# Reading mutations in an antibody against a Clostridium DUF6673 protein

Target sequence: MGFRFAERNIINIEIENNTFKVQYNQELLSNITAISVKAQEVSKTLKDNDAESINNACKVVYEGIDTVLGTCSSKKIFEGRDQDIMESIDVLMYIFDEINKFKNKKLSEMKNRVPQNREQKRNKQFKHNK

Starting antibody Fv: VH: EVQLVQSGAEVKKPGESLKISCKGSGYPFFLSPIGWVRQMPGKGLEWMGIIYLFGSETRYSPSFQGQVTISADKSITTAYLQWSSLKASDTAMYYCARGSFSYGLDYWGQGTLVTVSS VL: DIVMTQTPLSSPVTLGQPASISCRSSQSLVRSNGRSALSWLQQRPGQPPRLLIYDASKRASGVPDRFSGSGAGTDFTLKISRVEAEDVGVYYCMQSLQLPYTFGGGTKVEIK

This is the structural model for those sequences.
Amino acid sequence: MGFRFAERNIINIEIENNTFKVQYNQELLSNITAISVKAQEVSKTLKDNDAESINNACKVVYEGIDTVLGTCSSKKIFEGRDQDIMESIDVLMYIFDEINKFKNKKLSEMKNRVPQNREQKRNKQFKHNK
Amino acid sequence: EVQLVQSGAEVKKPGESLKISCKGSGYPFFLSPIGWVRQMPGKGLEWMGIIYLFGSETRYSPSFQGQVTISADKSITTAYLQWSSLKASDTAMYYCARGSFSYGLDYWGQGTLVTVSS
Amino acid sequence: DIVMTQTPLSSPVTLGQPASISCRSSQSLVRSNGRSALSWLQQRPGQPPRLLIYDASKRASGVPDRFSGSGAGTDFTLKISRVEAEDVGVYYCMQSLQLPYTFGGGTKVEIK
Repeated sequence: MGFRFAERNIINIEIENNTFKVQYNQELLSNITAISVKAQEVSKTLKDNDAESINNACKVVYEGIDTVLGTCSSKKIFEGRDQDIMESIDVLMYIFDEINKFKNKKLSEMKNRVPQNREQKRNKQFKHNK
Repeated sequence: EVQLVQSGAEVKKPGESLKISCKGSGYPFFLSPIGWVRQMPGKGLEWMGIIYLFGSETRYSPSFQGQVTISADKSITTAYLQWSSLKASDTAMYYCARGSFSYGLDYWGQGTLVTVSS
Repeated sequence: DIVMTQTPLSSPVTLGQPASISCRSSQSLVRSNGRSALSWLQQRPGQPPRLLIYDASKRASGVPDRFSGSGAGTDFTLKISRVEAEDVGVYYCMQSLQLPYTFGGGTKVEIK
């Protein structure tokens, strides 16, 4: 019999045949905000049929993916694929959706951890024995 | 959770204008496009158009080009579908849905019933 | 425009029995990345559509494994291995290869 701290706040994000472990903490939340700001800024310069603006937008999105998942993650995910801003945004959206699912699961678990009232249990058992 | 919450049901007369809304929450609103889909009573689904919030571009189905206006206000995470002059044939349920290159239309609003009658 | 044709129009099914829905596109739905831009949507009575299947065969989050999609190119199938009461509704295929996005005419699944 012994006590061990459970490993907590790890999000497993699966993309294609890759699994990425992401620590859910204040740094992650700060990074998501910074990525969103940077992505919003670059979206203002995106133009149809302008290869340079598309390339710049993809670089920002790839950097965002790497910031969340770890260095070289976008390289793994997009290995052997042509650059595509729409695919890149889809991957980033999936990552944000998975983080949000973890956040909601964590909130639900906190809501559900209210302990059963042991006094009520003893009172019921006591009445039953009368 | 990704949620798309639409404005309430509308009862209008022919010739009136209307603007219905779709408010997104639970995700970075500007990253994903918002599509609009019509469902006439007892009928199937019809894609009306899509607004790309990354890059601020709008595309319409040829059947709806010039019939409606799709717009958005990113500051309140809301997309809009708008008619300048309603017809009785505009009576339908209207859905907004979040777009994705990979998934198509992955999250849907609850719908807005628009009834246009004399 | 890409025409999407669904069969059957109505599929009355005994509870616990399988259902099979076909969708055919007027042209190939294969993207440059090799995936088929084909989705299946479920619309329960009085509810909005819900994504069930994307990329022709991949289940969306929270979709039970009794739902399966197959096919590629122009011919696609949605199967429900054992129909439950909650599966009643209208099922649509949708292509998202090119604008305008287009839907099949729908297949009504009902318990007989």

The target is a DUF6673 domain-containing protein from Clostridium, possibly just one domain of it. Every structure and binding outcome here is a computed prediction, not a measurement. Numbering runs sequentially along each chain and follows no antibody scheme.

The site is mostly helical, with a hydrophobic surface that includes target Leu46, Ile85, Met86, Ile89, Met93 and Phe96. The target also presents acidic Glu16, Asp48, Asp90 and Asp97, and basic Lys101. Each candidate is built on the baseline, the best design so far, and compared with it.

## Heavy-chain Tyr52→Ile + Phe54→Leu + Gly55→Lys

Q: If the baseline acquires these mutations, which way does binding move?

A: Sharply downward, the prediction says. In the baseline's CDR-H2, Tyr52 rests on target Met86, Phe54 nestles among target Ser43, Leu46, Ala57, Ile85 and Ile89, and Gly55 only grazes the surface. The candidate has no reliable bound structure, so contacts cannot identify the culprit.

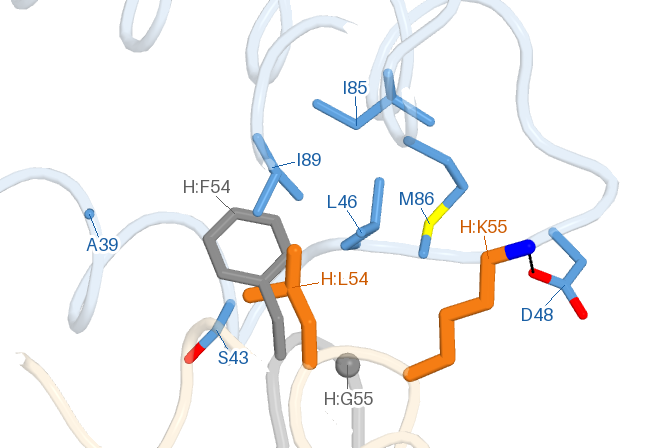
Heavy-chain Phe54→Leu + Gly55→Lys near target Leu46, Asp48 and Ile89, with old side chains gray, new ones orange and target residues blue. Throughout, dashed lines are the polar contacts of just the one model drawn; the text follows the consensus of the predictions, so the two can differ.

## Heavy-chain Phe54→Ile + Ser102→His

Q: Quick sanity check on this pair: gain, loss, or wash?

A: A large predicted loss, with no dependable placement. Ser102 in CDR-H3 originally hydrogen-bonds to target Asp90 through backbone and side chain. Histidine may crowd that spot, while isoleucine may fill Phe54's hollow poorly.

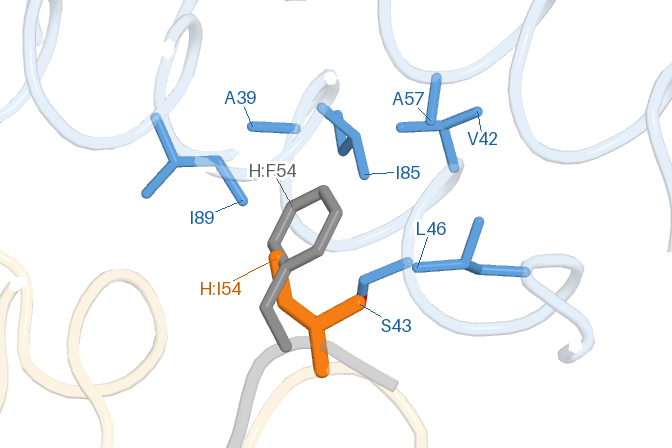
Heavy-chain Phe54→Ile, overlaid on the baseline pose, among target Leu46, Ala57 and Ile89.

## Heavy-chain Leu31→Phe + Ser32→Asp

Q: Does this candidate hold the target more tightly?

A: Seemingly not; its modelled grip loosens greatly, and its position is uncertain. In the baseline's CDR-H1, Leu31 lies against target Ile89, Met93 and Phe96, and Ser32 brushes Met93. Extra bulk, or a charge beside this greasy patch, could be responsible.

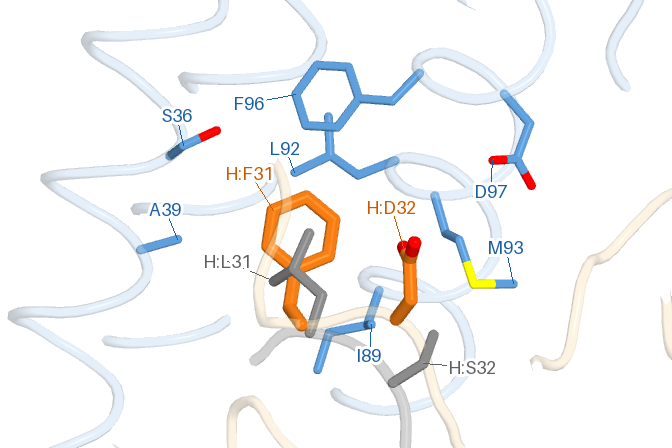
Heavy-chain Leu31→Phe + Ser32→Asp beside target Ile89, Met93 and Phe96.

## Heavy-chain Phe54→Thr + Phe101→Ala

Q: Is this pair likely to strengthen binding?

A: No, predicted binding is far weaker, and no convincing complex emerges. Phe101 in CDR-H3 normally covers target Met86 and Glu87. Shrinking it along with Phe54 plausibly strips away too much packing surface.

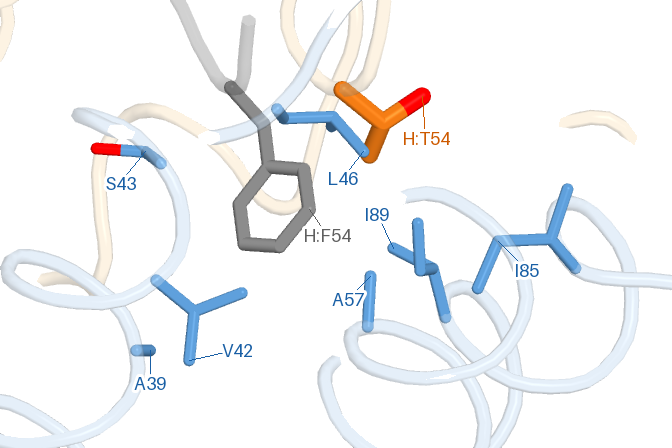
Heavy-chain Phe54→Thr among target Ser43, Leu46 and Ile89.

## Heavy-chain Tyr103→Trp + Asp106→Gln

Q: True or false: these mutations cost the antibody some binding.

A: False; it gains predicted binding. In CDR-H3, Tyr103 only skims target Tyr94, whereas the larger tryptophan settles against target Asp90. Neutral Gln106 replaces an acid close to target Asp97, probably easing repulsion. Either could drive the gain, and both join the baseline.

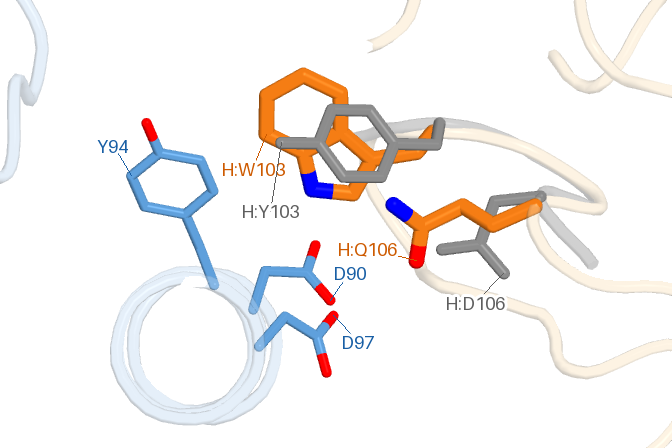
Heavy-chain Tyr103→Trp + Asp106→Gln with target Asp90, Tyr94 and Asp97.

## Heavy-chain Gly55→Arg + Glu57→Val

Q: Does this pair help or hurt?

A: It helps, by prediction. Where Gly55 hardly reaches target Ser43, arginine forms a salt bridge with target Asp48 and leans on Met86. Val57 makes little contact but removes a negative charge near Asp48. Both changes appear to suit that acidic neighbor, and both carry forward.

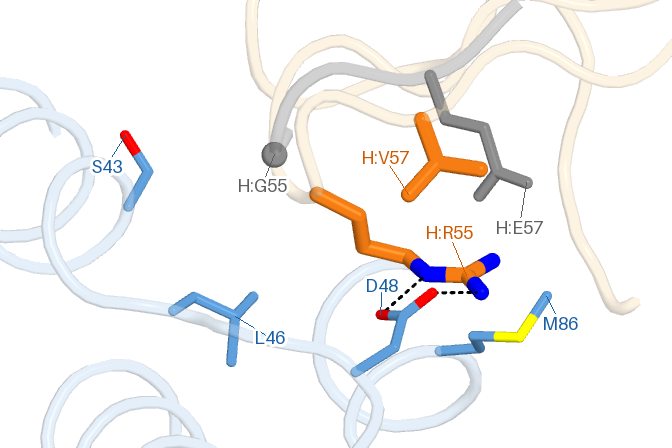
Heavy-chain Gly55→Arg + Glu57→Val with target Asp48 and Met86.

## Heavy-chain Pro28→Leu + Leu31→Gly

Q: Suppose the baseline takes on this pair: where does binding go?

A: Probably nowhere; the prediction stays about flat. Leu28 keeps proline's contacts with target Met93 and Phe96 and adds Ser36. Gly31 gives up most of leucine's packing, and heavy-chain Phe54 loses target Val42 and Ala57. Gains and losses may cancel, and the baseline stands.

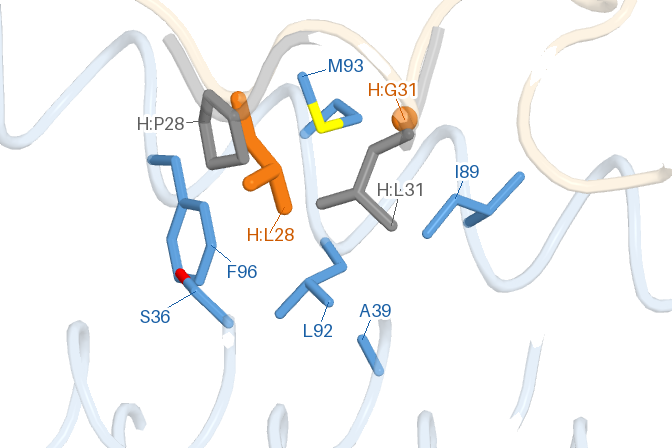
Heavy-chain Pro28→Leu + Leu31→Gly near target Ser36, Met93 and Phe96.

## Heavy-chain Phe54→Val + Ser100→Lys + Phe101→Asn

Q: A quick check on this trio: gain, loss, or wash?

A: A heavy computed loss, leaving no trustworthy pose. The rings that met target Ile89 and Met86 are gone, which may explain it. Ser100 sits lightly by target Asp90, but any attraction lysine offers fails to rescue the candidate.

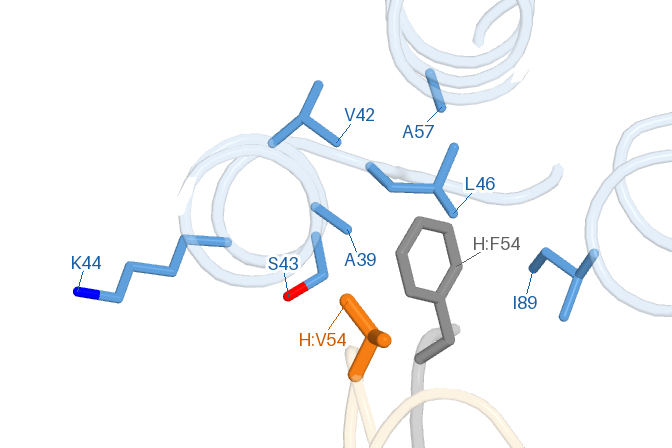
Heavy-chain Phe54→Val, overlaid on the baseline pose, near target Val42, Leu46 and Ile89.

## Heavy-chain Ser100→Asn + Phe101→Met + Trp103→Lys

Q: Does this CDR-H3 variant grip more firmly?

A: Seemingly not; its predicted hold loosens. Asn100 stays marginal, and Met101 preserves contact with target Met86 and the backbone hydrogen bond to Asp90. Lys103, however, abandons tryptophan's packing against target Asp90 and Tyr94, and heavy-chain Ser102 loses its hydrogen bonds to Asp90. The aromatic rings may help seat this loop.

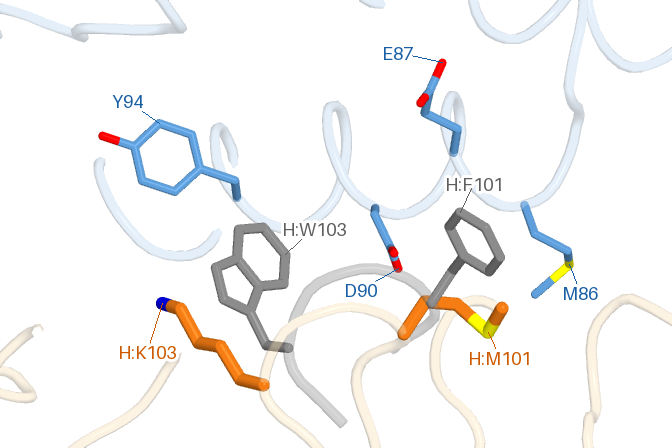
Heavy-chain Phe101→Met + Trp103→Lys with target Met86, Asp90 and Tyr94.

## Heavy-chain Ser32→Phe + Phe54→Val

Q: Are these mutations likely to strengthen binding?

A: No, they are expected to weaken it greatly, and the antibody cannot be placed reliably. A ring may not fit where Ser32 brushes target Met93, and valine probably cannot span Phe54's hollow.

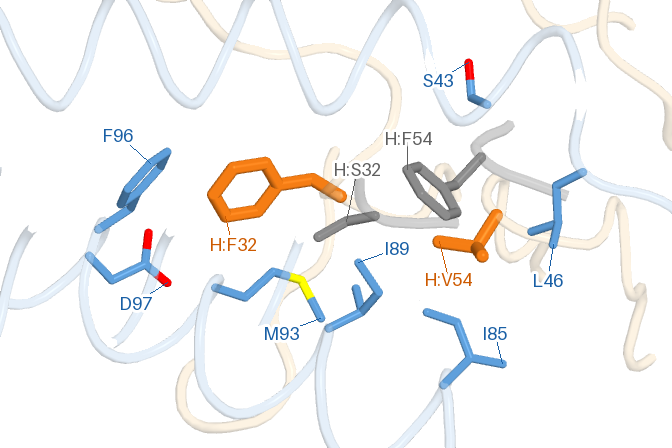
Heavy-chain Ser32→Phe + Phe54→Val with target Leu46, Ile89 and Met93.

## Heavy-chain Phe54→Met + light-chain Asn33→Ser

Q: True or false: this pair sacrifices some binding.

A: True, predicted binding is lost. Met54 still meets target Ser43, Leu46 and Ile89, but drops Ala39, Val42, Ala57 and Ile85, suggesting that a flexible chain only partly replaces the ring. Heavy-chain Gly26 also loses its backbone hydrogen bond to target Asn100. Light-chain Ser33 grazes target Arg81, where asparagine has no lasting contact.

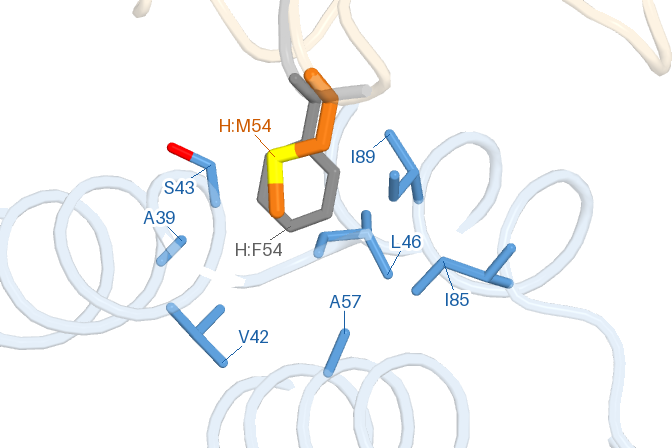
Heavy-chain Phe54→Met among target Ser43, Leu46, Ile85 and Ile89.

## Heavy-chain Leu31→Tyr + Trp103→Ile

Q: Do these mutations help or hurt?

A: They hurt predicted binding badly. Tyr31 keeps leucine's partners, adds target Ser36, Ala39 and Leu92, and hydrogen-bonds to the backbone of target Ile35. Yet Ile103 lets go of target Asp90 and Tyr94, and heavy-chain Tyr27 leaves target Met93. Losing tryptophan may outweigh the additions, or tyrosine may strain the fit.

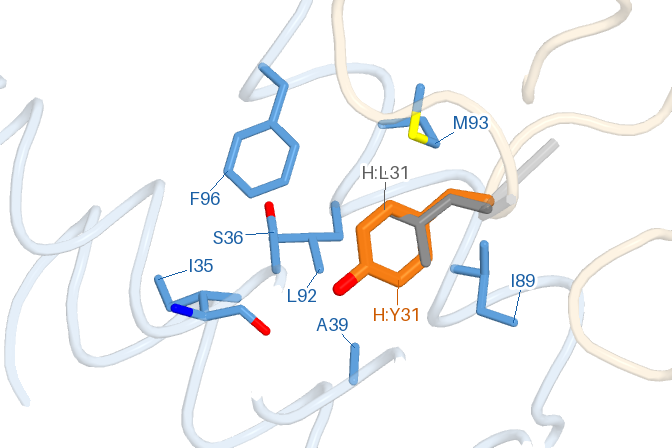
Heavy-chain Leu31→Tyr with target Ile35, Leu92 and Met93.

## Heavy-chain Ser32→Pro + Tyr52→Ile + light-chain Ser61→Trp

Q: If the baseline picks up this trio, which direction does binding take?

A: Upward, the prediction suggests. Heavy-chain Pro32 presses on target Met93 and light-chain Trp61 on target Lys101, where each serine merely grazes. Heavy-chain Ile52 retains tyrosine's contact with target Met86. Elsewhere, heavy-chain Ser102 adds packing against target Asp90, while Phe54 loses target Val42. Added nonpolar contact plausibly helps, and all three mutations enter the baseline. Tyr52→Ile also appears in the first candidate, so a losing combination need not condemn each member.

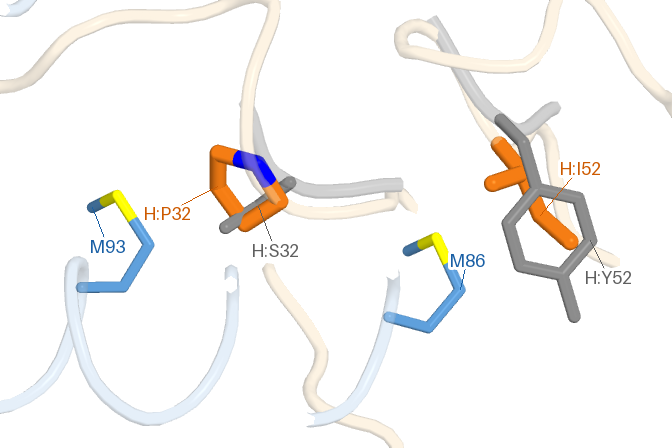
Heavy-chain Ser32→Pro + Tyr52→Ile with target Met86 and Met93.

## Heavy-chain Phe54→Lys + light-chain Asn33→Asp

Q: Sanity check on this pair: gain, loss, or wash?

A: A steep predicted loss, without a credible bound arrangement. Lysine would put a charge into Phe54's largely hydrophobic hollow, a probable penalty. Light-chain Asn33 lies at the fringe of target Arg81, and aspartate's own effect there cannot be separated.

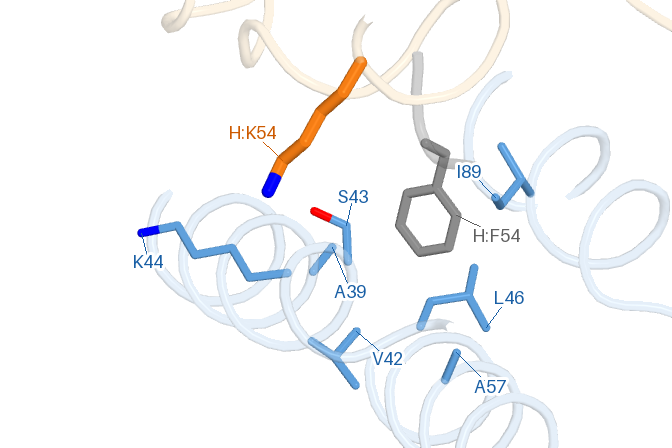
Heavy-chain Phe54→Lys, overlaid on the baseline pose, near target Leu46, Ala57 and Ile89.

## Heavy-chain Phe30→Asp + Ser100→Tyr + Trp103→Gln

Q: Does this candidate cling more tightly?

A: Seemingly not; its modelled grip is far looser. Asp30 hydrogen-bonds to target Gln40 but loses phenylalanine's contact with Ala39. Tyr100 reaches well beyond serine, lying against target Asp90, Met93 and Tyr94 and hydrogen-bonding to Asp97. However, Gln103 releases target Tyr94, the antibody shifts, and heavy-chain Ile52, Phe54 and Ser102 each lose packing. The new contacts apparently come at the expense of overall fit.

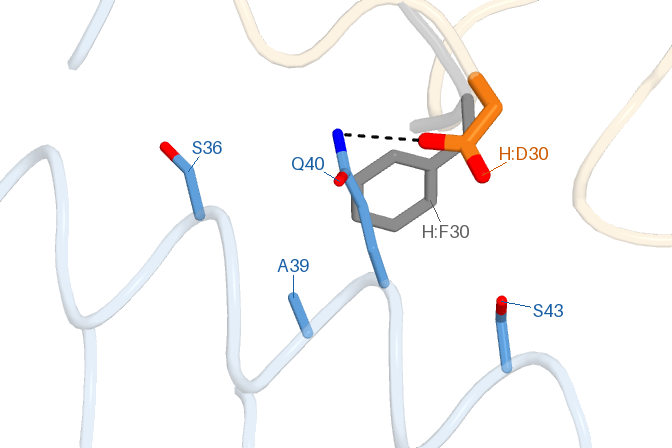
Heavy-chain Phe30→Asp beside target Ala39 and Gln40.

## Heavy-chain Pro28→Phe + Ile52→Asp + Arg55→Lys

Q: Is this trio likely to strengthen binding?

A: No, computed binding falls sharply, and the pose is unresolved. Phenylalanine may crowd Pro28's place against target Ser36, Met93 and Phe96. Asp52 would bring charge beside target Met86, and lysine may not reproduce Arg55's contacts with target Asp48 and Met86.

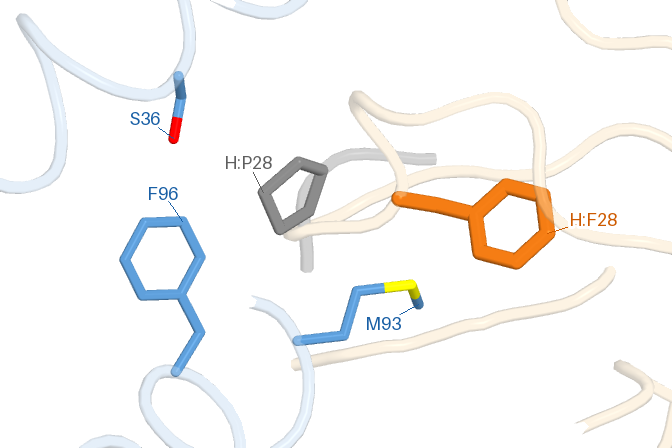
Heavy-chain Pro28→Phe against target Ser36, Met93 and Phe96.

## The resulting design

The best design carries heavy-chain Ser32→Pro + Tyr52→Ile + Gly55→Arg + Glu57→Val + Tyr103→Trp + Asp106→Gln and light-chain Ser61→Trp. It is predicted to bind far better than the start, with a confidently modelled interface.

Final sequence: VH: EVQLVQSGAEVKKPGESLKISCKGSGYPFFLPPIGWVRQMPGKGLEWMGIIILFRSVTRYSPSFQGQVTISADKSITTAYLQWSSLKASDTAMYYCARGSFSWGLQYWGQGTLVTVSS VL: DIVMTQTPLSSPVTLGQPASISCRSSQSLVRSNGRSALSWLQQRPGQPPRLLIYDASKRAWGVPDRFSGSGAGTDFTLKISRVEAEDVGVYYCMQSLQLPYTFGGGTKVEIK

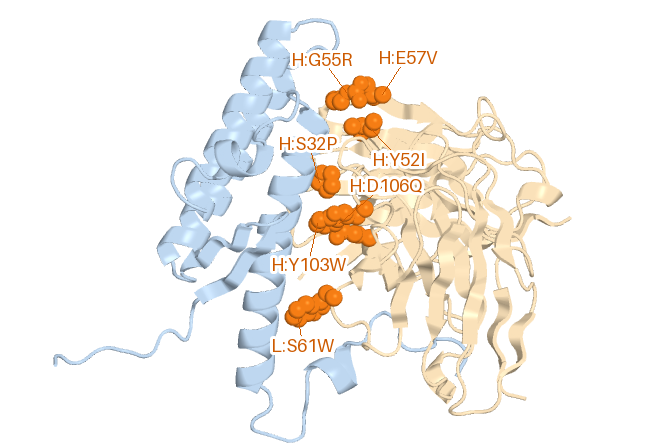
The final complex, with the target pale blue, the antibody pale orange and side chains that differ from the start as orange spheres.

## What this target wants

The predictions favor a hydrophobic core with matched charges around it. In the heavy chain, that means Phe54 in the hollow by target Leu46 and Ile89, and Phe30 against target Ala39 and Gln40. Heavy-chain Tyr27, Pro28, Leu31 and Pro32 surround target Met93, while heavy-chain Ile52 and Phe101 cover target Met86. CDR-H3 supplies a small hydrogen-bonding Ser102 for target Asp90 and a broad Trp103 for target Tyr94.

Around the core, heavy-chain Arg55 and Arg98 and light-chain Arg35 pair with target Asp48, Asp97 and Glu16, respectively, and light-chain Trp61 rests on target Lys101. The favored designs have neutral residues at heavy-chain positions 57 and 106.

The predictions discourage replacing heavy-chain Phe54, Phe101 or Trp103, putting charges against the hydrophobic surface, and adding bulky rings at heavy-chain positions 28, 31 or 32. Every candidate combines mutations, so these preferences for individual positions remain inferences.